Engineer: The target is an HTH luxR-type domain-containing protein from unclassified Methylosinus, possibly just one domain of it.

Target sequence: MSKKGLCFPGTNPADRLTPAEDQVMGLAAEGMTRKDIASALALREGTIHNRLSTIFDKLSARSMSEAVEAWRARREAA

Starting nanobody, numbered sequentially like the target: QVQLQESGGGLVQAGGSLRLSCAVSGSDLIFNAMGWYRQAPGKQREFVASITRDGRTNYRDSVKGRFTISRDNAKNTVYLQMNSLKPEDTAVYYCNAIDNDDDDYGDFDIYWGQGTQVTVSS

In silico complex, binder last:
């Protein structure tokens, strides 16, 4: 449920990733799975799952591949 | 305030070695994971290595066999031994630490150092 994050009018159309979310996407872009990311950061898979759910909402992505592509595009356009 | 302080960067010839250190100050907490990332000009920051609280390590494929991450929990310090350095290893290296509130609430704290420059000349 991402109700509050989507209610800020006047912000750019896409929500900004937090530093933690950005780190997760950097690892995903290197080809790590959810399990690999959790292992590398010593976090529970549930923590990674929850962050990815939020990230997908922010990036308007339906898959990891779409999320990685959107993440890369935002970093290049910035 | 938690702070990460890197040291050990510098200029080195290809084939040489450097040892990076990253000391944690402002907390006695032993982080879930600590690690190293690097960023070369015009490129995005990339993962280099991580080490968990219990000593399990992960490495970027291009550095396996050349770099070794270790930690000393008593000193709250993480190290990166870099051997057989190549010009493509030239980057600013950043220390990183991960802290979690003991739950699966999907949030965790991330801490970064200021970075230390590593330059490998041919």
């Amino acid at each position: 449920m991402s109700k509050k994050g989507l209610c800020f009018p006047g912000t750019n159309p896409a929500d900004r990733l937090t530093p933690a979310e950005d780190q997760v996407m950097g690892l995903a872009a290197e080809g790590m799975t959810r399990k690999d990311i959790a292992s590398a950061l010593a976090l529970r898979e549930g923590t990674i799952h929850n962050r990815l759910s939020t990230i997908f909402d922010k990036l308007s992505a339906r898959s990891m591949s779409e999320a990685v592509e959107a993440w890369r595009a935002r970093r290049e356009a910035a | 305030q938690v702070q990460l302080q890197e040291s050990g960067g510098g200029l080195v010839q290809a084939g040489g070695s450097l040892r990076l250190s990253c000391a944690v100050s402002g907390s006695d907490l032993i982080f879930n994971a600590m690690g190293w990332y690097r960023q070369a000009p015009g490129k995005q920051r990339e993962f280099v290595a991580s080490i968990t609280r219990d000593g399990r390590t992960n490495y970027r494929d291009s550095v396996k066999g050349r770099f070794t991450i270790s930690r000393d929990n008593a000193k709250n310090t993480v190290y990166l031994q870099m051997n057989s350095l190549k010009p493509e290893d030239t980057a600013v290296y950043y220390c990183n630490a991960i802290d979690n509130d003991d739950d699966d609430y999907g949030d965790f704290d991330i801490y970064w150092g200021q970075g230390t420059q590593v330059t490998v000349s041919s």

Analyst: The structures and binding effects that follow may be plausible, but all are computed rather than measured.

Engineer: The first round combines S50D and N58G in the binder's CDR2 with I110L in CDR3. The starting design has no reliable pose, so the old contacts are unknown. Which way does predicted affinity move?

Analyst: Downward. The variant has no reliable pose either, and no single substitution can be blamed. The starting design stays as the template, the design we build on and compare against.

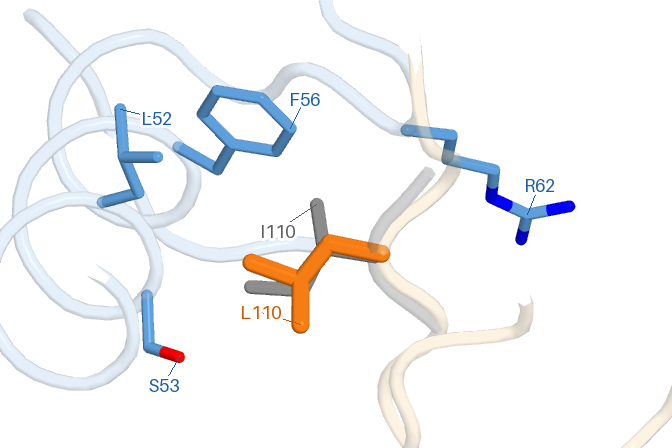
I110L, with the old binder laid onto the new pose, shows the old side chain in gray, the new in orange and target Leu52, Ser53, Phe56 and Arg62 in blue. Throughout, dashed lines are the polar contacts of just the one model drawn; the description keeps to bonds found in a majority of the models.

Engineer: With S50Q alone, again without known contacts, is the variant a stronger or weaker binder?

Analyst: A weaker one, by prediction, so Ser50 stays. Glutamine is longer and may fit less well, but there is no dependable structure to confirm that.

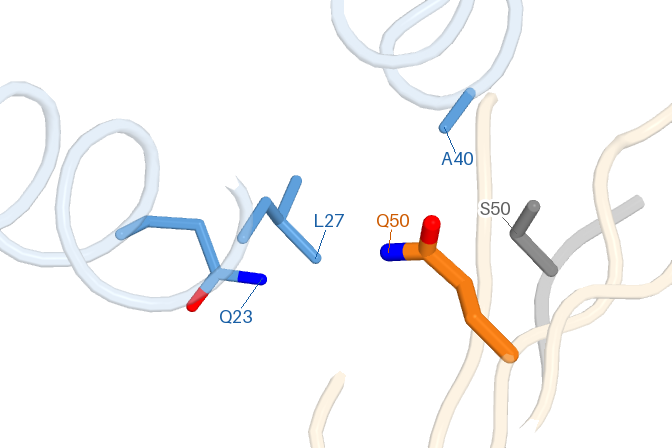
S50Q is shown with target Gln23, Leu27 and Ala40.

Engineer: G106L adds a hydrophobic side chain to CDR3, whose placement is unknown. My colleague expects poorer binding. Is that so?

Analyst: No, predicted binding is comparable. The pose remains uncertain, and the template keeps Gly106.

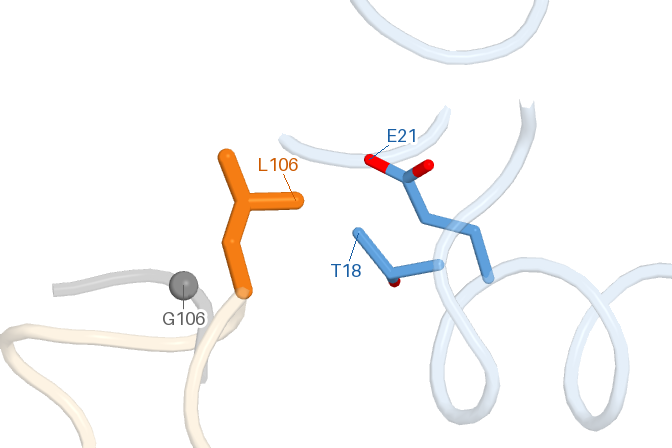
G106L is shown with target Thr18 and Glu21, the old binder laid onto the new pose.

Engineer: Next come N32V in CDR1 with Y105T and I110Y in CDR3, none with established contacts. Do they improve or worsen binding?

Analyst: They worsen it in the prediction and are dropped. With no settled pose, their effects can't be separated.

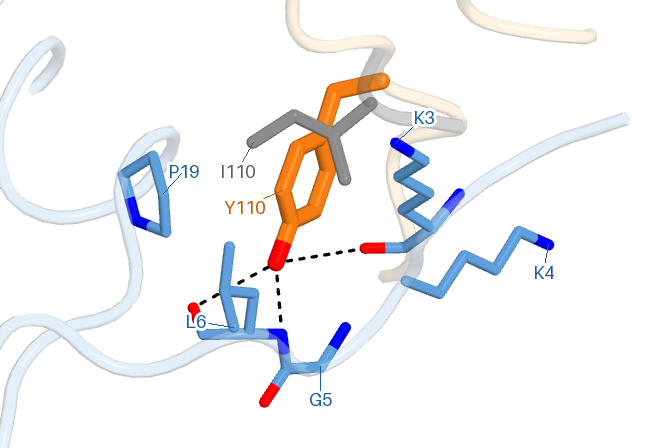
I110Y is shown with target Lys3, Lys4, Gly5, Leu6 and Pro19, the old binder laid onto the new pose.

Engineer: G106S gives that same unplaced glycine a small polar side chain. Where does affinity go?

Analyst: Nowhere; predicted affinity stays put, and so does the template. There is still no trustworthy pose, but neither leucine nor serine seems to matter here.

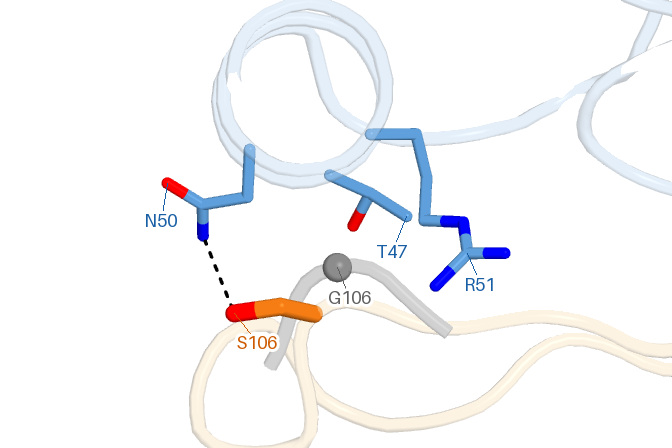
G106S is shown with target Thr47, Asn50 and Arg51.

Engineer: N58Y replaces a CDR2 asparagine, partners unknown, with an aromatic residue. Stronger or weaker?

Analyst: Stronger, as modelled, and it joins the template. A credible pose now appears, with Tyr58 resting against Ser39 and Ala40 on a target helix. Those small side chains probably leave room for a broad ring to lie close and bury surface.

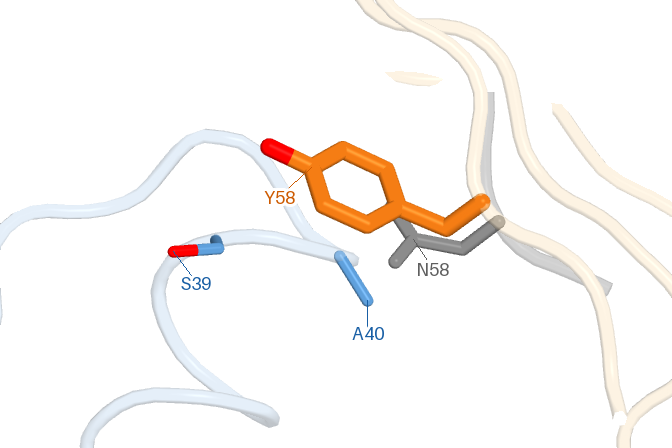
N58Y is shown with target Ser39 and Ala40.

Engineer: Now I110N. In this template, Ile110 in CDR3 leans on target Ala20 and Gln23. Is my colleague right to expect poorer binding?

Analyst: No, predicted binding is much stronger, and Asn110 is carried forward. It sits against target Pro19 and Ala20, and hydrogen bonds to Gln23 and the backbone of Pro19. The likely gain is that an amide satisfies polar groups that isoleucine could only cover.

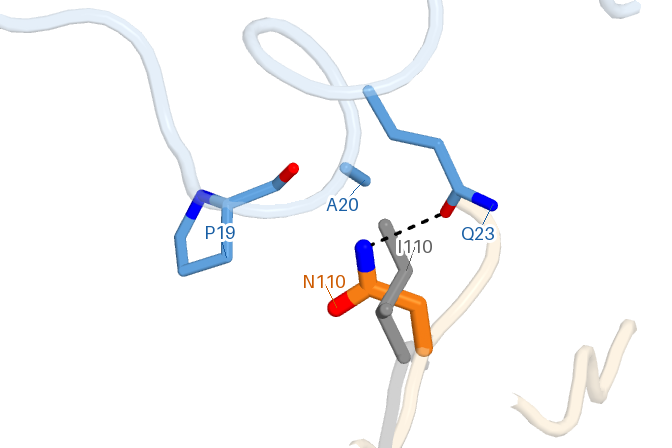
I110N is shown with target Pro19, Ala20 and Gln23.

Engineer: Y58W enlarges the CDR2 ring, which now lies against target Met32 and Ala40. Does that help or hurt?

Analyst: It hurts predicted binding, so Tyr58 stays. Tryptophan keeps the contact with Ala40 but trades Met32 for Asp36. A bulkier ring beside a charged residue may be a poorer match, so aromatic size alone isn't what this site rewards.

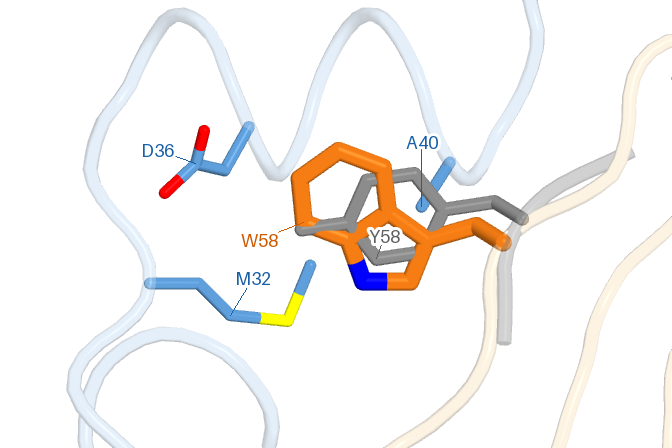
Y58W is shown with target Met32, Asp36 and Ala40.

Engineer: Asn96, at the base of CDR3, hydrogen bonds to target Gln23. Which direction does affinity take with N96L?

Analyst: Sharply downward in the prediction, and the pose becomes unreliable. Leucine is similar in size but has no hydrogen-bonding side chain, which suggests that Gln23 needs a polar partner here. We keep Asn96.

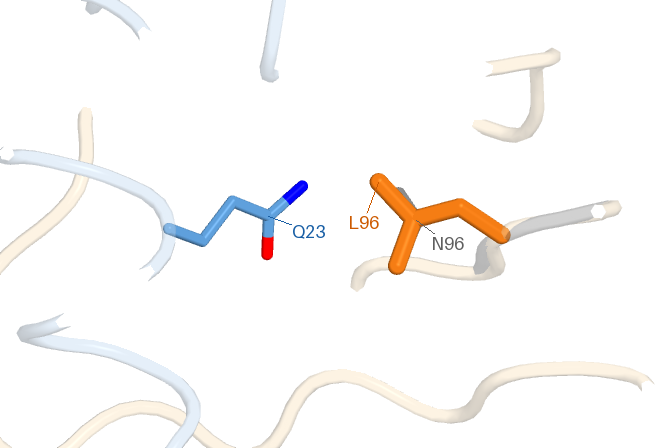
N96L is shown with target Gln23, the variant laid onto the earlier design's pose.

Engineer: N110D turns an amide into an acid. Asn110 contacts target Pro19 and Ala20, with hydrogen bonds to Gln23 and the Pro19 backbone. Is the result a stronger binder or a weaker one?

Analyst: A far weaker one is predicted, so Asn110 remains. Aspartate only grazes those residues, and the hydrogen bonds disappear. Elsewhere, binder Phe47 loses its backbone hydrogen bond to target Glu30, binder Phe108 leaves target Arg51, and binder Glu46 approaches the like-charged Glu30. Aspartate has almost the same shape, so the likely trouble is the missing hydrogen-bond donor and the cost of burying a charge.

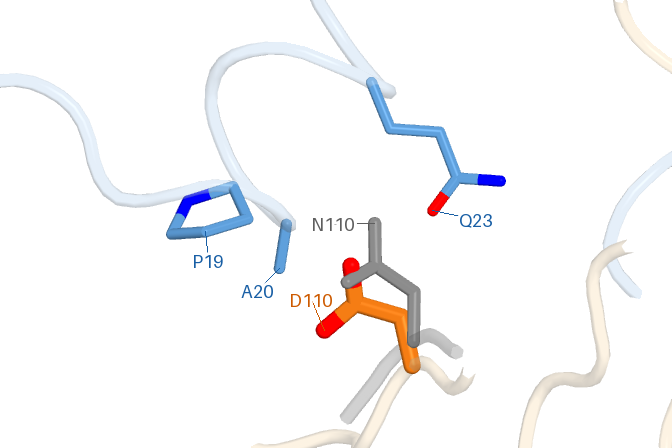
N110D is shown with target Pro19, Ala20 and Gln23.

Engineer: Phe108 in CDR3 nestles among target Ala20, Val24, Leu43 and Arg51. My colleague thinks F108H binds more poorly. What is your view?

Analyst: The prediction backs your colleague, by a wide margin, and Phe108 stays. Histidine adds hydrogen bonds to target Gln23 and Arg51 but loses Val24. Binder Asp104 and Asp107 also pick up contacts, while Asn32 and Asn110 lose hydrogen bonds to the target backbone and Ile98 leaves target Leu43. This largely nonpolar patch seems to prefer a hydrophobic ring, and new hydrogen bonds don't make up the difference.

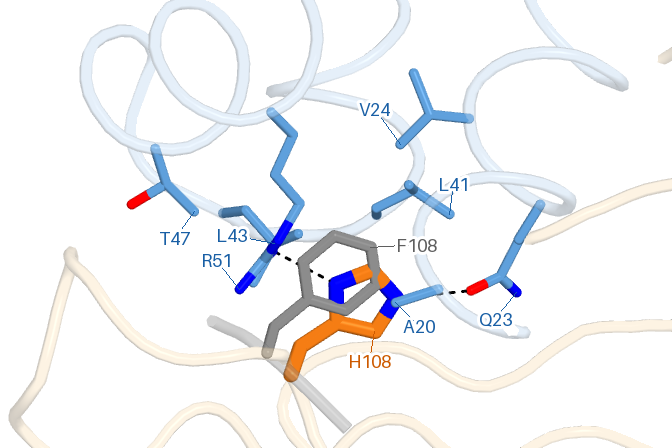
F108H is shown with target Ala20, Gln23, Val24, Leu41, Leu43, Thr47 and Arg51.

Engineer: This round combines Y58N, Y105S and F108Y. Tyr58 lies on target Met32 and Ala40, Tyr105 just brushes target Asn50, and Phe108 occupies the patch we just discussed. Better or worse?

Analyst: Far worse, as computed, with no dependable pose, so none is kept. Undoing the helpful Tyr58 is one suspect, and adding a hydroxyl to the ring at 108 is another, but this variant can't distinguish them or clear Y105S.

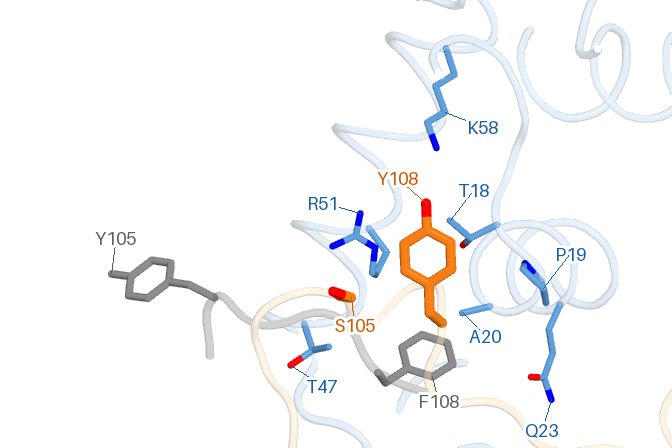
F108Y and Y105S are shown with target Thr18, Pro19, Ala20, Gln23, Thr47, Arg51 and Lys58, the variant laid onto the earlier design's pose.

Engineer: Ala33 in CDR1 sits against target Leu41. How does affinity respond to A33R?

Analyst: Predicted affinity falls steeply, and the binder no longer has a clear placement. A long, charged side chain probably can't fit where a methyl group meets leucine. The template is unchanged.

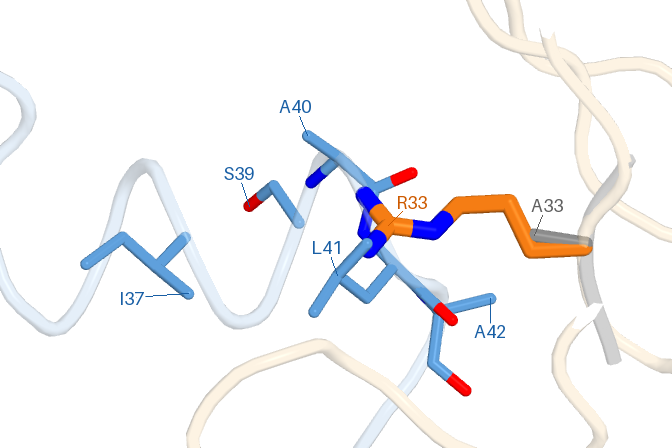
A33R is shown with target Ile37, Ser39, Ala40, Leu41 and Ala42, the variant laid onto the earlier design's pose.

Engineer: Now A33V, with I98L and N100Y in CDR3. Ala33 touches target Leu41, Ile98 touches Leu41 and Leu43, and Asn100 touches Leu43. Stronger or weaker?

Analyst: Stronger in the model, and all three enter the template. Tyr100 lies against target Leu43 and hydrogen bonds to the Leu41 backbone. Val33 only skims target Ala40, Leu41 and Ala42, as Leu98 does Gln23 and Leu41.

Elsewhere, binder Tyr58 gains a hydrogen bond to target Asp36, and binder Glu46 presses against target Glu30 despite their like charges. Binder Asn32 and Thr52 lose their contacts with target Ala42, and binder Asp107 loses its salt bridge to target Arg51. Tyrosine's mix of packing and hydrogen bonding could explain the net gain, but no substitution here is tested alone.

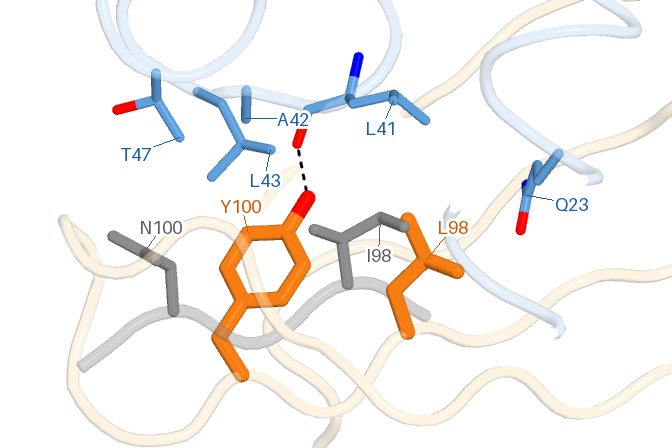
N100Y and I98L are shown with target Gln23, Leu41, Ala42, Leu43 and Thr47.

Engineer: Gly106 now makes only glancing contact with target Leu43, Thr47 and Arg51. Does G106Y bind more poorly, as my colleague suspects?

Analyst: No, the two are predicted to bind about equally, so Gly106 stays. Tyr106 hydrogen bonds to target Arg51 through its own backbone, which needs no ring. Together with the leucine and serine results, that suggests the side chain here contributes little.

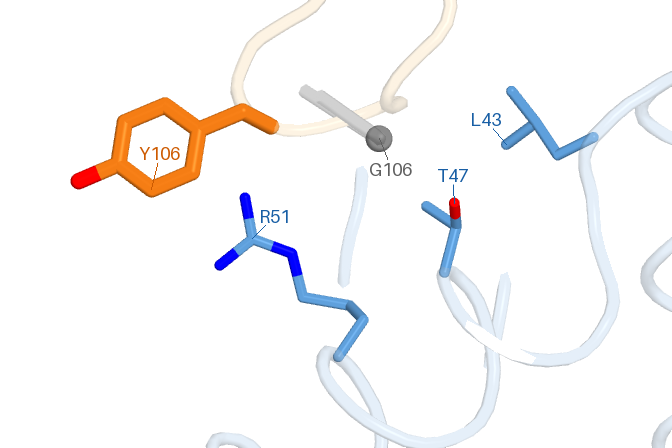
G106Y is shown with target Leu43, Thr47 and Arg51.

Engineer: Asp104 in CDR3 uses its backbone to hydrogen bond to target Thr47. Does D104Y improve or worsen binding?

Analyst: Neither; it looks neutral in the prediction, and Asp104 is retained. Tyrosine keeps the same bond, which probably explains why such a different side chain changes so little.

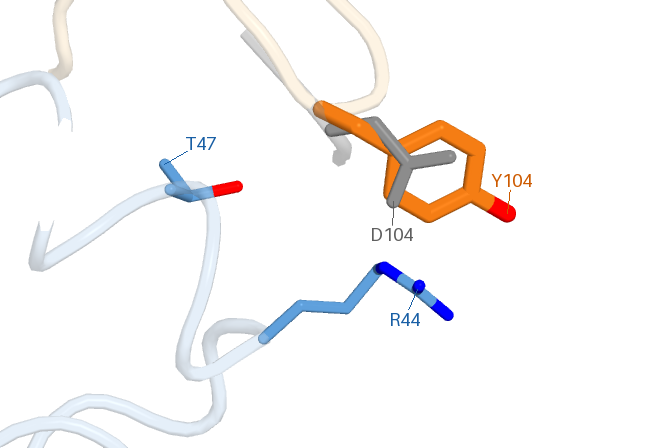
D104Y is shown with target Arg44 and Thr47.

Engineer: Ser50 in CDR2 hydrogen bonds to the backbone of target Ala40. Which way does affinity move with S50G?

Analyst: Far downward, by prediction, and the pose is no longer credible, so Ser50 stays. Glycine removes the hydroxyl that presumably makes that bond. Glutamine also fared worse earlier, as did the combination containing aspartate, which fits a need for a short, neutral donor.

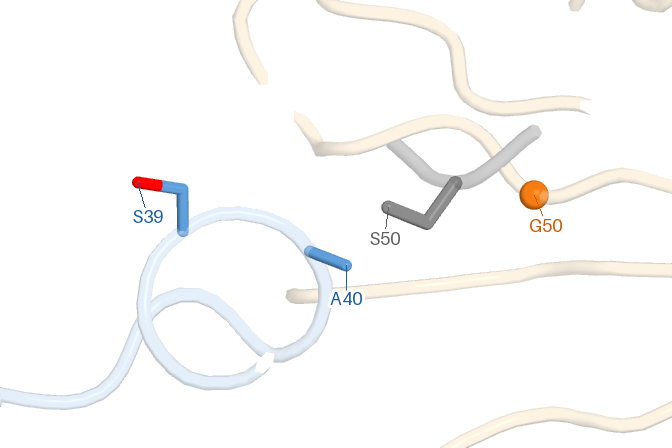
S50G is shown with target Ser39 and Ala40.

Engineer: Which design comes out best overall?

Analyst: The template carrying A33V, N58Y, I98L, N100Y and I110N. It is predicted to bind far better than the starting design, with a confidently modelled interface.

Its sequence is: QVQLQESGGGLVQAGGSLRLSCAVSGSDLIFNVMGWYRQAPGKQREFVASITRDGRTYYRDSVKGRFTISRDNAKNTVYLQMNSLKPEDTAVYYCNALDYDDDDYGDFDNYWGQGTQVTVSS

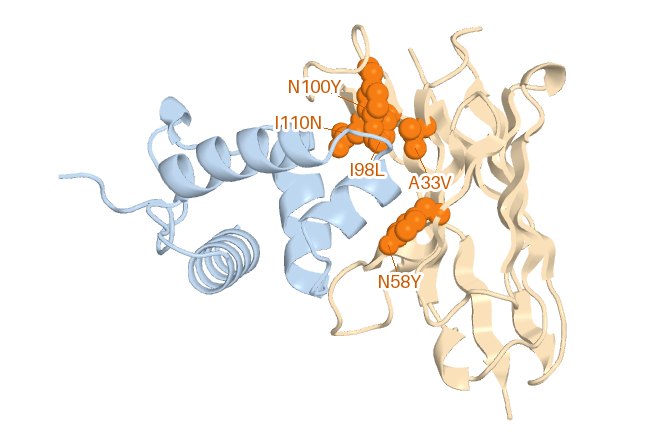
The whole final complex shows the target in pale blue, the binder in pale orange and the side chains that differ from the start as orange spheres.

Engineer: So what does this target want from a binder?

Analyst: The predictions favor neutral polar partners around target Gln23. Binder Asn96, Asn110 and framework Tyr37 all hydrogen bond to it, and Asn110 also reaches the Pro19 backbone. Beside these, they favor a hydrophobic ring, Phe108, against target Ala20, Leu41 and Leu43.

Along target residues 36 to 43, they favor hydroxyl-bearing side chains: Ser50 bonding to the Ala40 backbone, Tyr58 covering Ser39 and Ala40 while bonding to Asp36, and possibly Tyr100 at Leu41 and Leu43.

The binder's framework contributes too, though no round tests it. Phe47 lies on target Leu27 and Ala40, Trp112 rests on Gln23, Gln44 bonds to the Gly26 backbone, and Arg60 forms a salt bridge with Glu30.

Binder positions 104 and 106 look tolerant. The predictions argue against leucine at 96, an acid or a return to isoleucine at 110, histidine at 108, arginine at 33, tryptophan at 58, and either removing or lengthening the side chain at 50.